Researcher: The target is a TlpA family protein disulfide reductase from Taibaiella, possibly just one domain: MSKESVAVFFINLMLNLKKFSEFRTFADIWQDFWTLFYSVNITDMKRILALATGLFLTVMAHAQTAELPETTIKDVNNGKKVAFNQTFEKGKVTVVSFWATWCVPCKKEIKNIREKLTDWKKEADFNYMTVSIDESRAEGLVRSYAKSQGWDFPYYIDANSDLKRSLNFQNVPFTIIVDKTGKVVFMHTGYEEGGEEEVFAKVKELSAK

The starting antibody Fv is: VH: EVQLVESGGGLVQPGGSLRLSCAASEFTSSNSGMSWVRQAPGKGLEWVSVIYYDGRTYYADSVKGRFTISRDNSKNTLYLQMNSLRAEDTGVYYCARDISFAILYWGQGTLVTVSS VL: DIQMTQSPSSLSASVGDRVTITCQASQDDIYFFNWYQQKPGKAPKLLIFDADVLLTGVPSRFSASGSGTDFTFTISSLQPEDIATYYCHQSDELTSTFGQGTRLEIK

Folding the sequences together gives this model.
Amino acid sequence: MSKESVAVFFINLMLNLKKFSEFRTFADIWQDFWTLFYSVNITDMKRILALATGLFLTVMAHAQTAELPETTIKDVNNGKKVAFNQTFEKGKVTVVSFWATWCVPCKKEIKNIREKLTDWKKEADFNYMTVSIDESRAEGLVRSYAKSQGWDFPYYIDANSDLKRSLNFQNVPFTIIVDKTGKVVFMHTGYEEGGEEEVFAKVKELSAK
Amino acid sequence: EVQLVESGGGLVQPGGSLRLSCAASEFTSSNSGMSWVRQAPGKGLEWVSVIYYDGRTYYADSVKGRFTISRDNSKNTLYLQMNSLRAEDTGVYYCARDISFAILYWGQGTLVTVSS
Amino acid sequence: DIQMTQSPSSLSASVGDRVTITCQASQDDIYFFNWYQQKPGKAPKLLIFDADVLLTGVPSRFSASGSGTDFTFTISSLQPEDIATYYCHQSDELTSTFGQGTRLEIK
Repeated sequence: MSKESVAVFFINLMLNLKKFSEFRTFADIWQDFWTLFYSVNITDMKRILALATGLFLTVMAHAQTAELPETTIKDVNNGKKVAFNQTFEKGKVTVVSFWATWCVPCKKEIKNIREKLTDWKKEADFNYMTVSIDESRAEGLVRSYAKSQGWDFPYYIDANSDLKRSLNFQNVPFTIIVDKTGKVVFMHTGYEEGGEEEVFAKVKELSAK
Repeated sequence: EVQLVESGGGLVQPGGSLRLSCAASEFTSSNSGMSWVRQAPGKGLEWVSVIYYDGRTYYADSVKGRFTISRDNSKNTLYLQMNSLRAEDTGVYYCARDISFAILYWGQGTLVTVSS
Repeated sequence: DIQMTQSPSSLSASVGDRVTITCQASQDDIYFFNWYQQKPGKAPKLLIFDADVLLTGVPSRFSASGSGTDFTFTISSLQPEDIATYYCHQSDELTSTFGQGTRLEIK
């Protein structure tokens, strides 16, 4: 394994550790680390370990401070652009559902959440919003859908996919919970019937603090 | 605001071939597609084919094996290659843009006549 | 292919009448269901998507409902400009099918 291959390996290792819940990459990283360790001499090992340690500490620091992106999104109801990190209310937990007009399980999840939202807000003080990942040509469909459903919570569109990239998710349904301090503390991909109850259980825990 | 402009229609003999073209803008997502929809004179709409952003193609049973949908992204052009044409293929062919599995934008149509 | 049986095939009604058009799918594997209006000599246009969602700019007298295999399109109070042929349309995220159409005329 060349020195260049070693550097690329550690950089990829550090970038993959930025993702929460990527447990399946740890085994691969461990195996590759042993392969690398066996192929270099003692002097090169010290340099490689120093670089790996610095990269690991940097990645761990970023993982511990998962702040909201400043990415621009658009309020579908009024057409105004806003920075995503300015859509949350400090001191309140916020749930964000990412969806699309073509996403059947997303619509089912949001409908189930909306049906429970009045009762849930009696139990915990929190905000709910949606962000569509539909393209700009579909903004009218997003607006028509939101109005047809009687959404009385904020709804936005990430038409250029900048927020999707900043949060590094690939698929909807995707749900995050932002704590009272503005940090993302929960992420979940997909939806199964009843899965919204896990989200609310986490909201209650975070709101009590 | 989206403009779809079809061309290539005309008169062709049964068993012949024809290639339709549609000037269109680029794709943006995997659920975005371009479709061909046809309408025989005085008859209803018949979905013909779709190509999605990721290159997947699907066809109505009535045209499978005879028609091929394709695109050239460098020219922003959608194509329908029609082979082994039959009289029942006569009609106006619309180019269409599918957004979220609904046809949101339609072209003006181009007439294909299959007759001896 | 999923078959869409649209009823009636033609309909005459008076201005102010309530008009109802139905579509029945041969299977319940329908993920998206849409309604289109086509005026004589024109390309079709989308009125309603996702079974019951009215597009912005479409008059509120138009509505639709349905799930599973049974879908309904309604004009609550027919107007002269509503003369058109109406089509239902389904997608299973792969292919699409239109109903045969309902030609609507004013008495």

How does it sit?

Modeller: All structures and binding effects here are computed predictions, with no experimental measurement behind them. H: and L: mark the binder's heavy and light chains, each numbered sequentially; unprefixed residues are the target's.

CDR-H1 and CDR-H3 reach loop residues T101, W102 and E135, plus helical R137 and A138. CDR-L2 lies along the helical surface from L141 to S148 and forms a salt bridge with K107, while CDR-L1 touches W102.

Researcher: What does H:I99L do in CDR-H3?

Modeller: Predicted affinity falls sharply. H:I99 packs against A138, but with leucine the complex cannot be placed reliably. The two are equal in size, so this spot may depend on isoleucine's branching near the backbone.

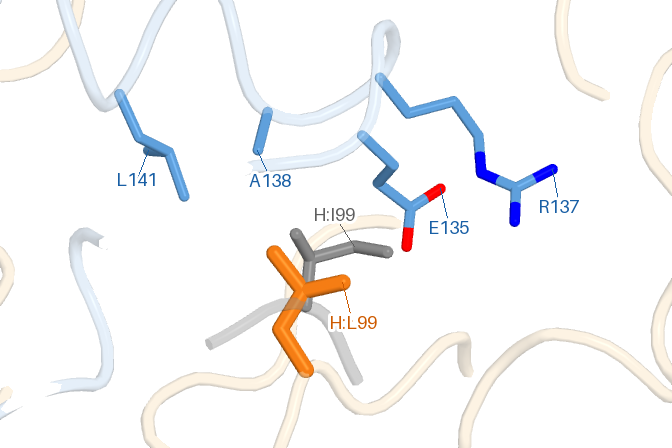
H:I99L overlaid on the earlier pose near E135, R137, A138 and L141, with the old side chain gray, the new orange and target residues blue. These views use one predicted model apiece and draw its polar contacts as dashes; the text counts only contacts that most of the models share.

Researcher: And H:S29D+H:F101D, in CDR-H1 and CDR-H3?

Modeller: The pair is predicted to be very damaging. H:S29 only grazes E135, and aspartate puts a like charge beside it. H:D101 loses phenylalanine's packing on W102. Either could outweigh the new H:E26 salt bridge to R137 and L:F32 contact with V104.

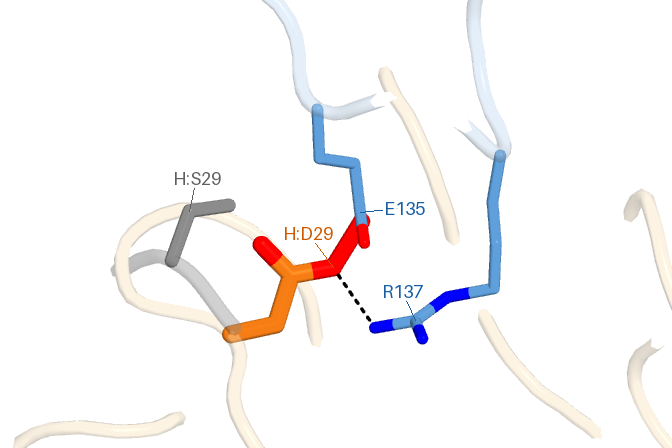
H:S29D with E135 and R137.

Researcher: What about H:F101Y+L:D50N?

Modeller: Predicted affinity decreases steeply. In the incumbent, our best design so far, H:F101 rests on W102 and L:D50 pairs with K107. Adding a hydroxyl to one and neutralizing the other leaves no dependable pose, and this trial cannot separate their effects.

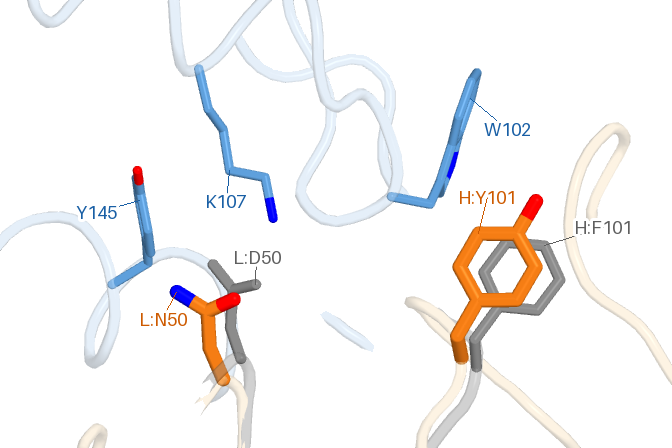
L:D50N and H:F101Y with W102, K107 and Y145.

Researcher: How does H:E26Y+H:N31W fare in CDR-H1?

Modeller: It brings a large fall in predicted affinity. H:E26 makes a backbone hydrogen bond to R137, and H:N31 lies against W102. The variant's placement is uncertain; two bulky rings may crowd the loop.

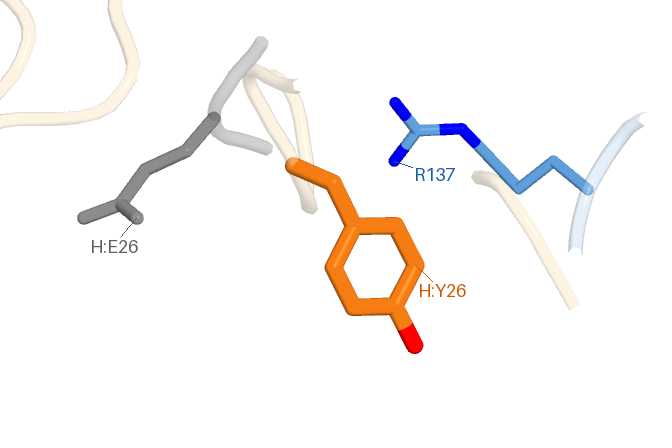
H:E26Y overlaid on the earlier pose beside R137.

Researcher: Next is H:R97K+L:L55K, in CDR-H3 and CDR-L2.

Modeller: Predicted affinity drops far below the incumbent's. H:R97 packs on R137 despite their shared charge; lysine keeps the charge and loses the packing. L:K55 gives up leucine's contact with L141 and just brushes S144. H:E26 gains packing and a salt bridge with R137, while H:T28 loses its hydrogen bond there. Lost packing plausibly contributes on both chains.

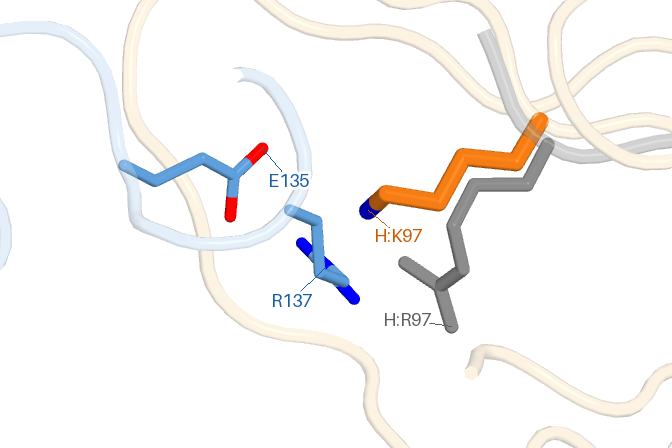
H:R97K with E135 and R137.

Researcher: What happens with L:L55V alone?

Modeller: Predicted affinity decreases. Leucine packs on L141, whereas the shorter valine scarcely reaches L141 or S144. Alongside the lysine variant, this suggests the position needs both hydrophobicity and reach.

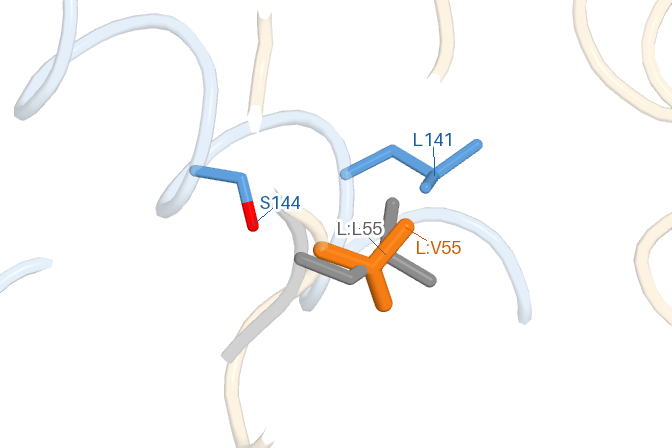
L:L55V with L141 and S144.

Researcher: And L:F32R+L:V53I, in CDR-L1 and CDR-L2?

Modeller: Together they are predicted to be damaging. L:R32 trades aromatic packing on W102 for a hydrogen bond to its backbone. L:I53 keeps valine's contacts with S144, Y145 and S148, and H:T28 loses its bond to R137. The missing ring is a reasonable suspect, though neither swap is isolated.

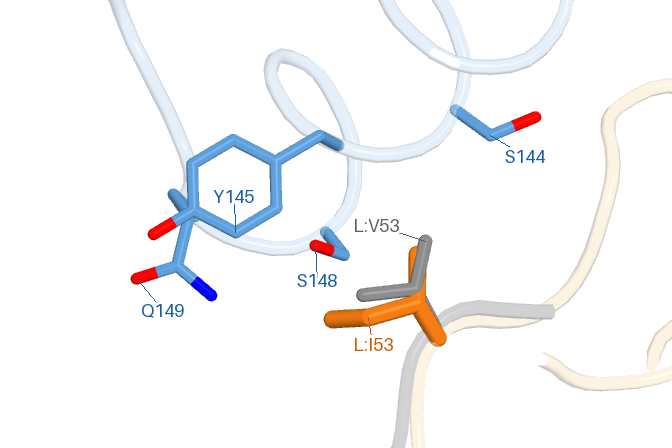
L:V53I with S144, Y145, S148 and Q149.

Researcher: What does the framework swap L:F49A do?

Modeller: Predicted affinity falls a long way. L:F49 packs on L141, and with alanine no trustworthy pose emerges. Removing the ring probably leaves a gap against that hydrophobic side chain.

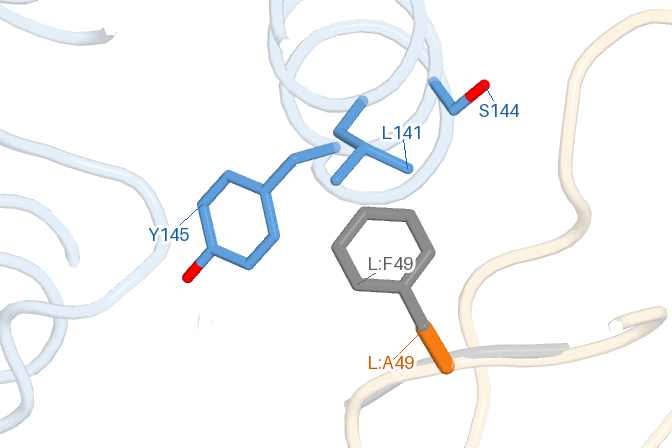
L:F49A overlaid on the earlier pose near L141, S144 and Y145.

Researcher: How about H:S32K in CDR-H1?

Modeller: That swap is predicted to be severely damaging. Serine has only a glancing contact with E135. Lysine could in principle pair with that acid, but the binding geometry becomes uncertain, perhaps for lack of room.

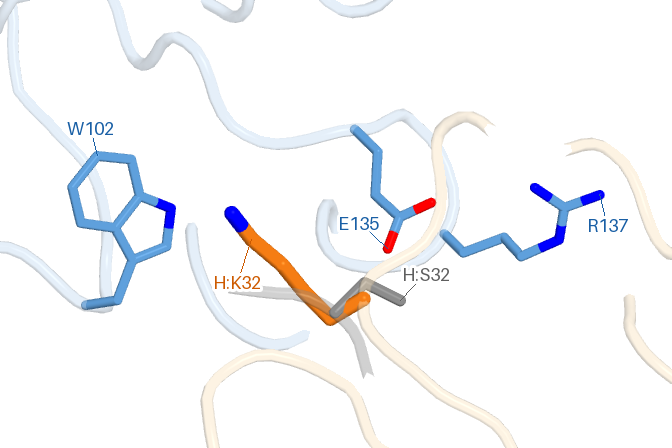
H:S32K with W102, E135 and R137.

Researcher: And H:T28N, in the same loop?

Modeller: Here predicted affinity falls. Threonine hydrogen-bonds to E135 and R137 and packs on E135, while asparagine holds no lasting target contact. Both are polar, so threonine's compact, branched shape seems to matter.

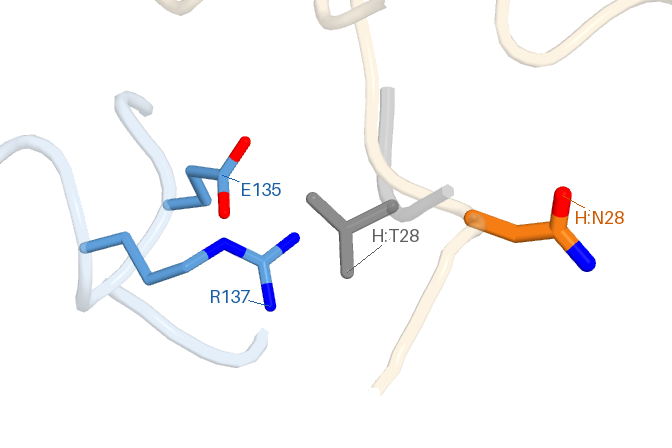
H:T28N with E135 and R137.

Researcher: What about L:D50N by itself?

Modeller: The decrease in predicted affinity is large. Asparagine has nearly aspartate's shape but cannot form the salt bridge to K107, and the pose becomes unreliable, suggesting the charge matters. This swap could account for the earlier result with H:F101Y, leaving tyrosine's own effect unknown.

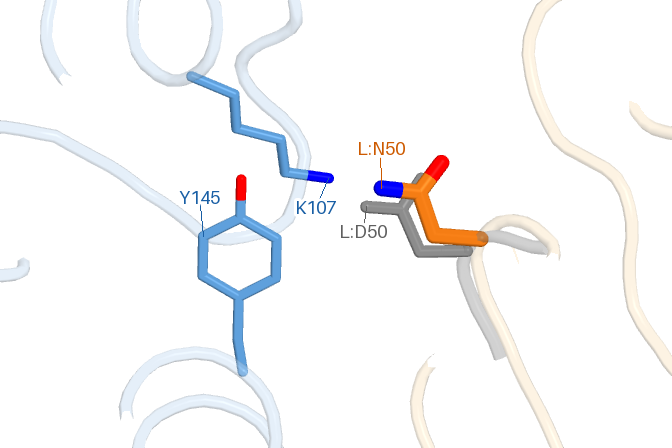
L:D50N overlaid on the earlier pose near K107 and Y145.

Researcher: What does H:S29G+H:N31G do to CDR-H1?

Modeller: Predicted affinity increases, and this becomes the incumbent. Position H:29 still only skims E135, and H:G31 loses most of asparagine's contact with W102. Between them, however, H:S30 now packs on W102 and makes a backbone hydrogen bond to it. Glycine's flexibility may let the loop settle closer, though neither swap can be credited alone.

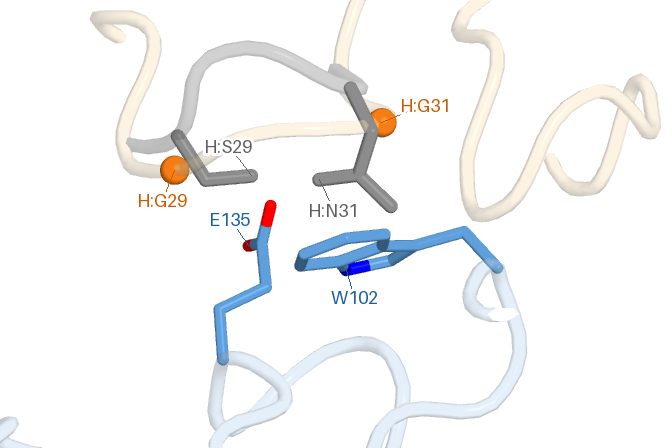
H:N31G and H:S29G with W102 and E135.

Researcher: On that incumbent, how does H:R97E+L:F49V do?

Modeller: Predicted affinity decreases greatly. H:E97 keeps the packing on R137 and turns a like-charge pairing into a salt bridge, and L:V49 still packs on L141. But H:S25 loses its hydrogen bond to R137, and L:L55 loses L141. A smaller residue at L:49 may undermine that patch, consistent with the alanine result, but H:R97E could also be responsible.

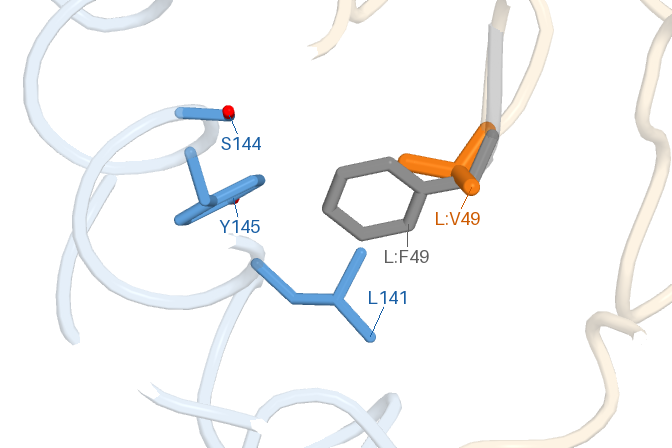
L:F49V with L141, S144 and Y145.

Researcher: And H:S30E, between the glycines?

Modeller: It is predicted to be advantageous and carries forward with them. Glutamate keeps serine's backbone hydrogen bond and packing with W102. The contacts are the same, so they do not explain the gain.

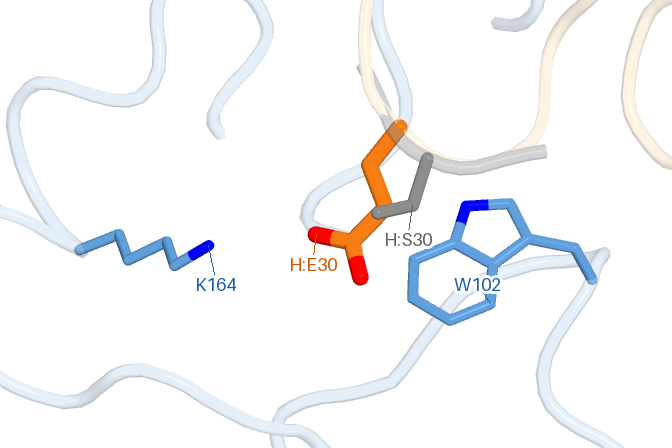
H:S30E with W102 and K164.

Researcher: What about H:G31D+H:S100P, in CDR-H1 and CDR-H3?

Modeller: Predicted affinity falls heavily. In the incumbent, H:G31 lightly touches W102, while H:S100 hydrogen-bonds to T101 and packs on T101 and W102. The variant has no well-defined pose. Proline removes a hydroxyl and constrains the backbone, and aspartate reduces flexibility at H:31; either might disturb the fit.

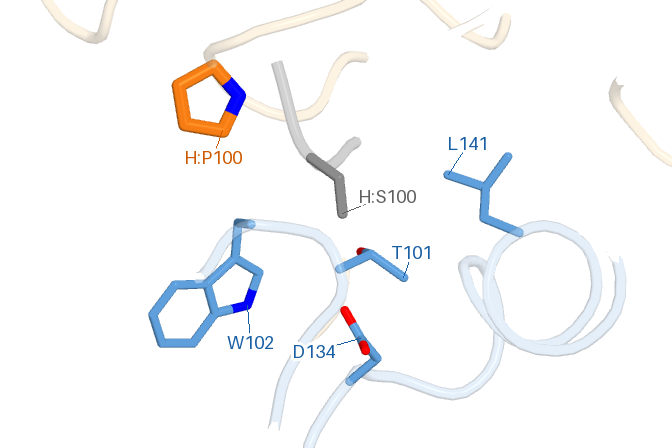
H:S100P overlaid on the earlier pose near T101, W102, D134 and L141.

Researcher: Which design is best overall?

Modeller: The one carrying H:S29G+H:S30E+H:N31G, with a confidently modelled interface and predicted affinity far above the start: VH: EVQLVESGGGLVQPGGSLRLSCAASEFTGEGSGMSWVRQAPGKGLEWVSVIYYDGRTYYADSVKGRFTISRDNSKNTLYLQMNSLRAEDTGVYYCARDISFAILYWGQGTLVTVSS VL: DIQMTQSPSSLSASVGDRVTITCQASQDDIYFFNWYQQKPGKAPKLLIFDADVLLTGVPSRFSASGSGTDFTFTISSLQPEDIATYYCHQSDELTSTFGQGTRLEIK

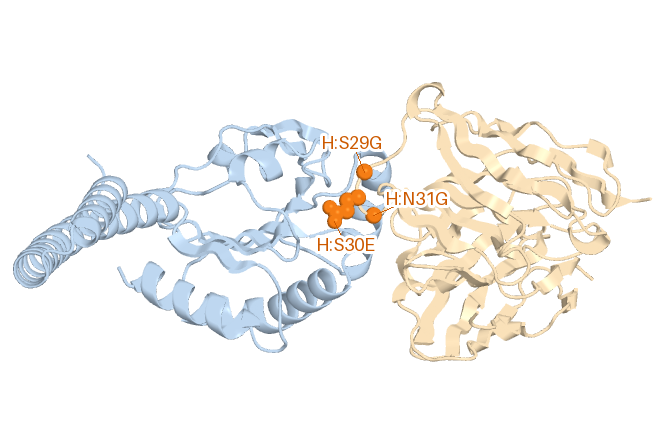
The final complex, with the target pale blue, the binder pale orange and side chains that differ from the start as orange spheres.

Researcher: So what does this target want from a binder?

Modeller: The predictions favor surrounding W102 with aromatic H:F101 and L:F32, a small polar H:S100 that also bonds to T101, and H:E30 flanked by glycines. They favor a negative charge at L:50 for K107 and threonine at H:28 against E135.

Along the helix, they favor hydrophobic side chains of the right shape: H:I99 on A138 and L141, with L:F49, L:L55 and H:L104 also covering L141. L:V53 lies against S144, Y145 and S148, and L:T56 hydrogen-bonds to S144. R137 is met by the H:E26 backbone and by packing from H:V2, H:R97 and H:Y105.

They disfavor shrinking L:F49 or L:L55, neutralizing L:D50, putting lysine at H:32, and even the modest swaps H:I99L and H:T28N. Evidence against bulky CDR-H1 rings, acid at H:29 or proline at H:100 comes only from paired swaps. A new salt bridge to R137 does not ensure higher predicted affinity, since each variant gaining one also loses packing elsewhere and fares much worse.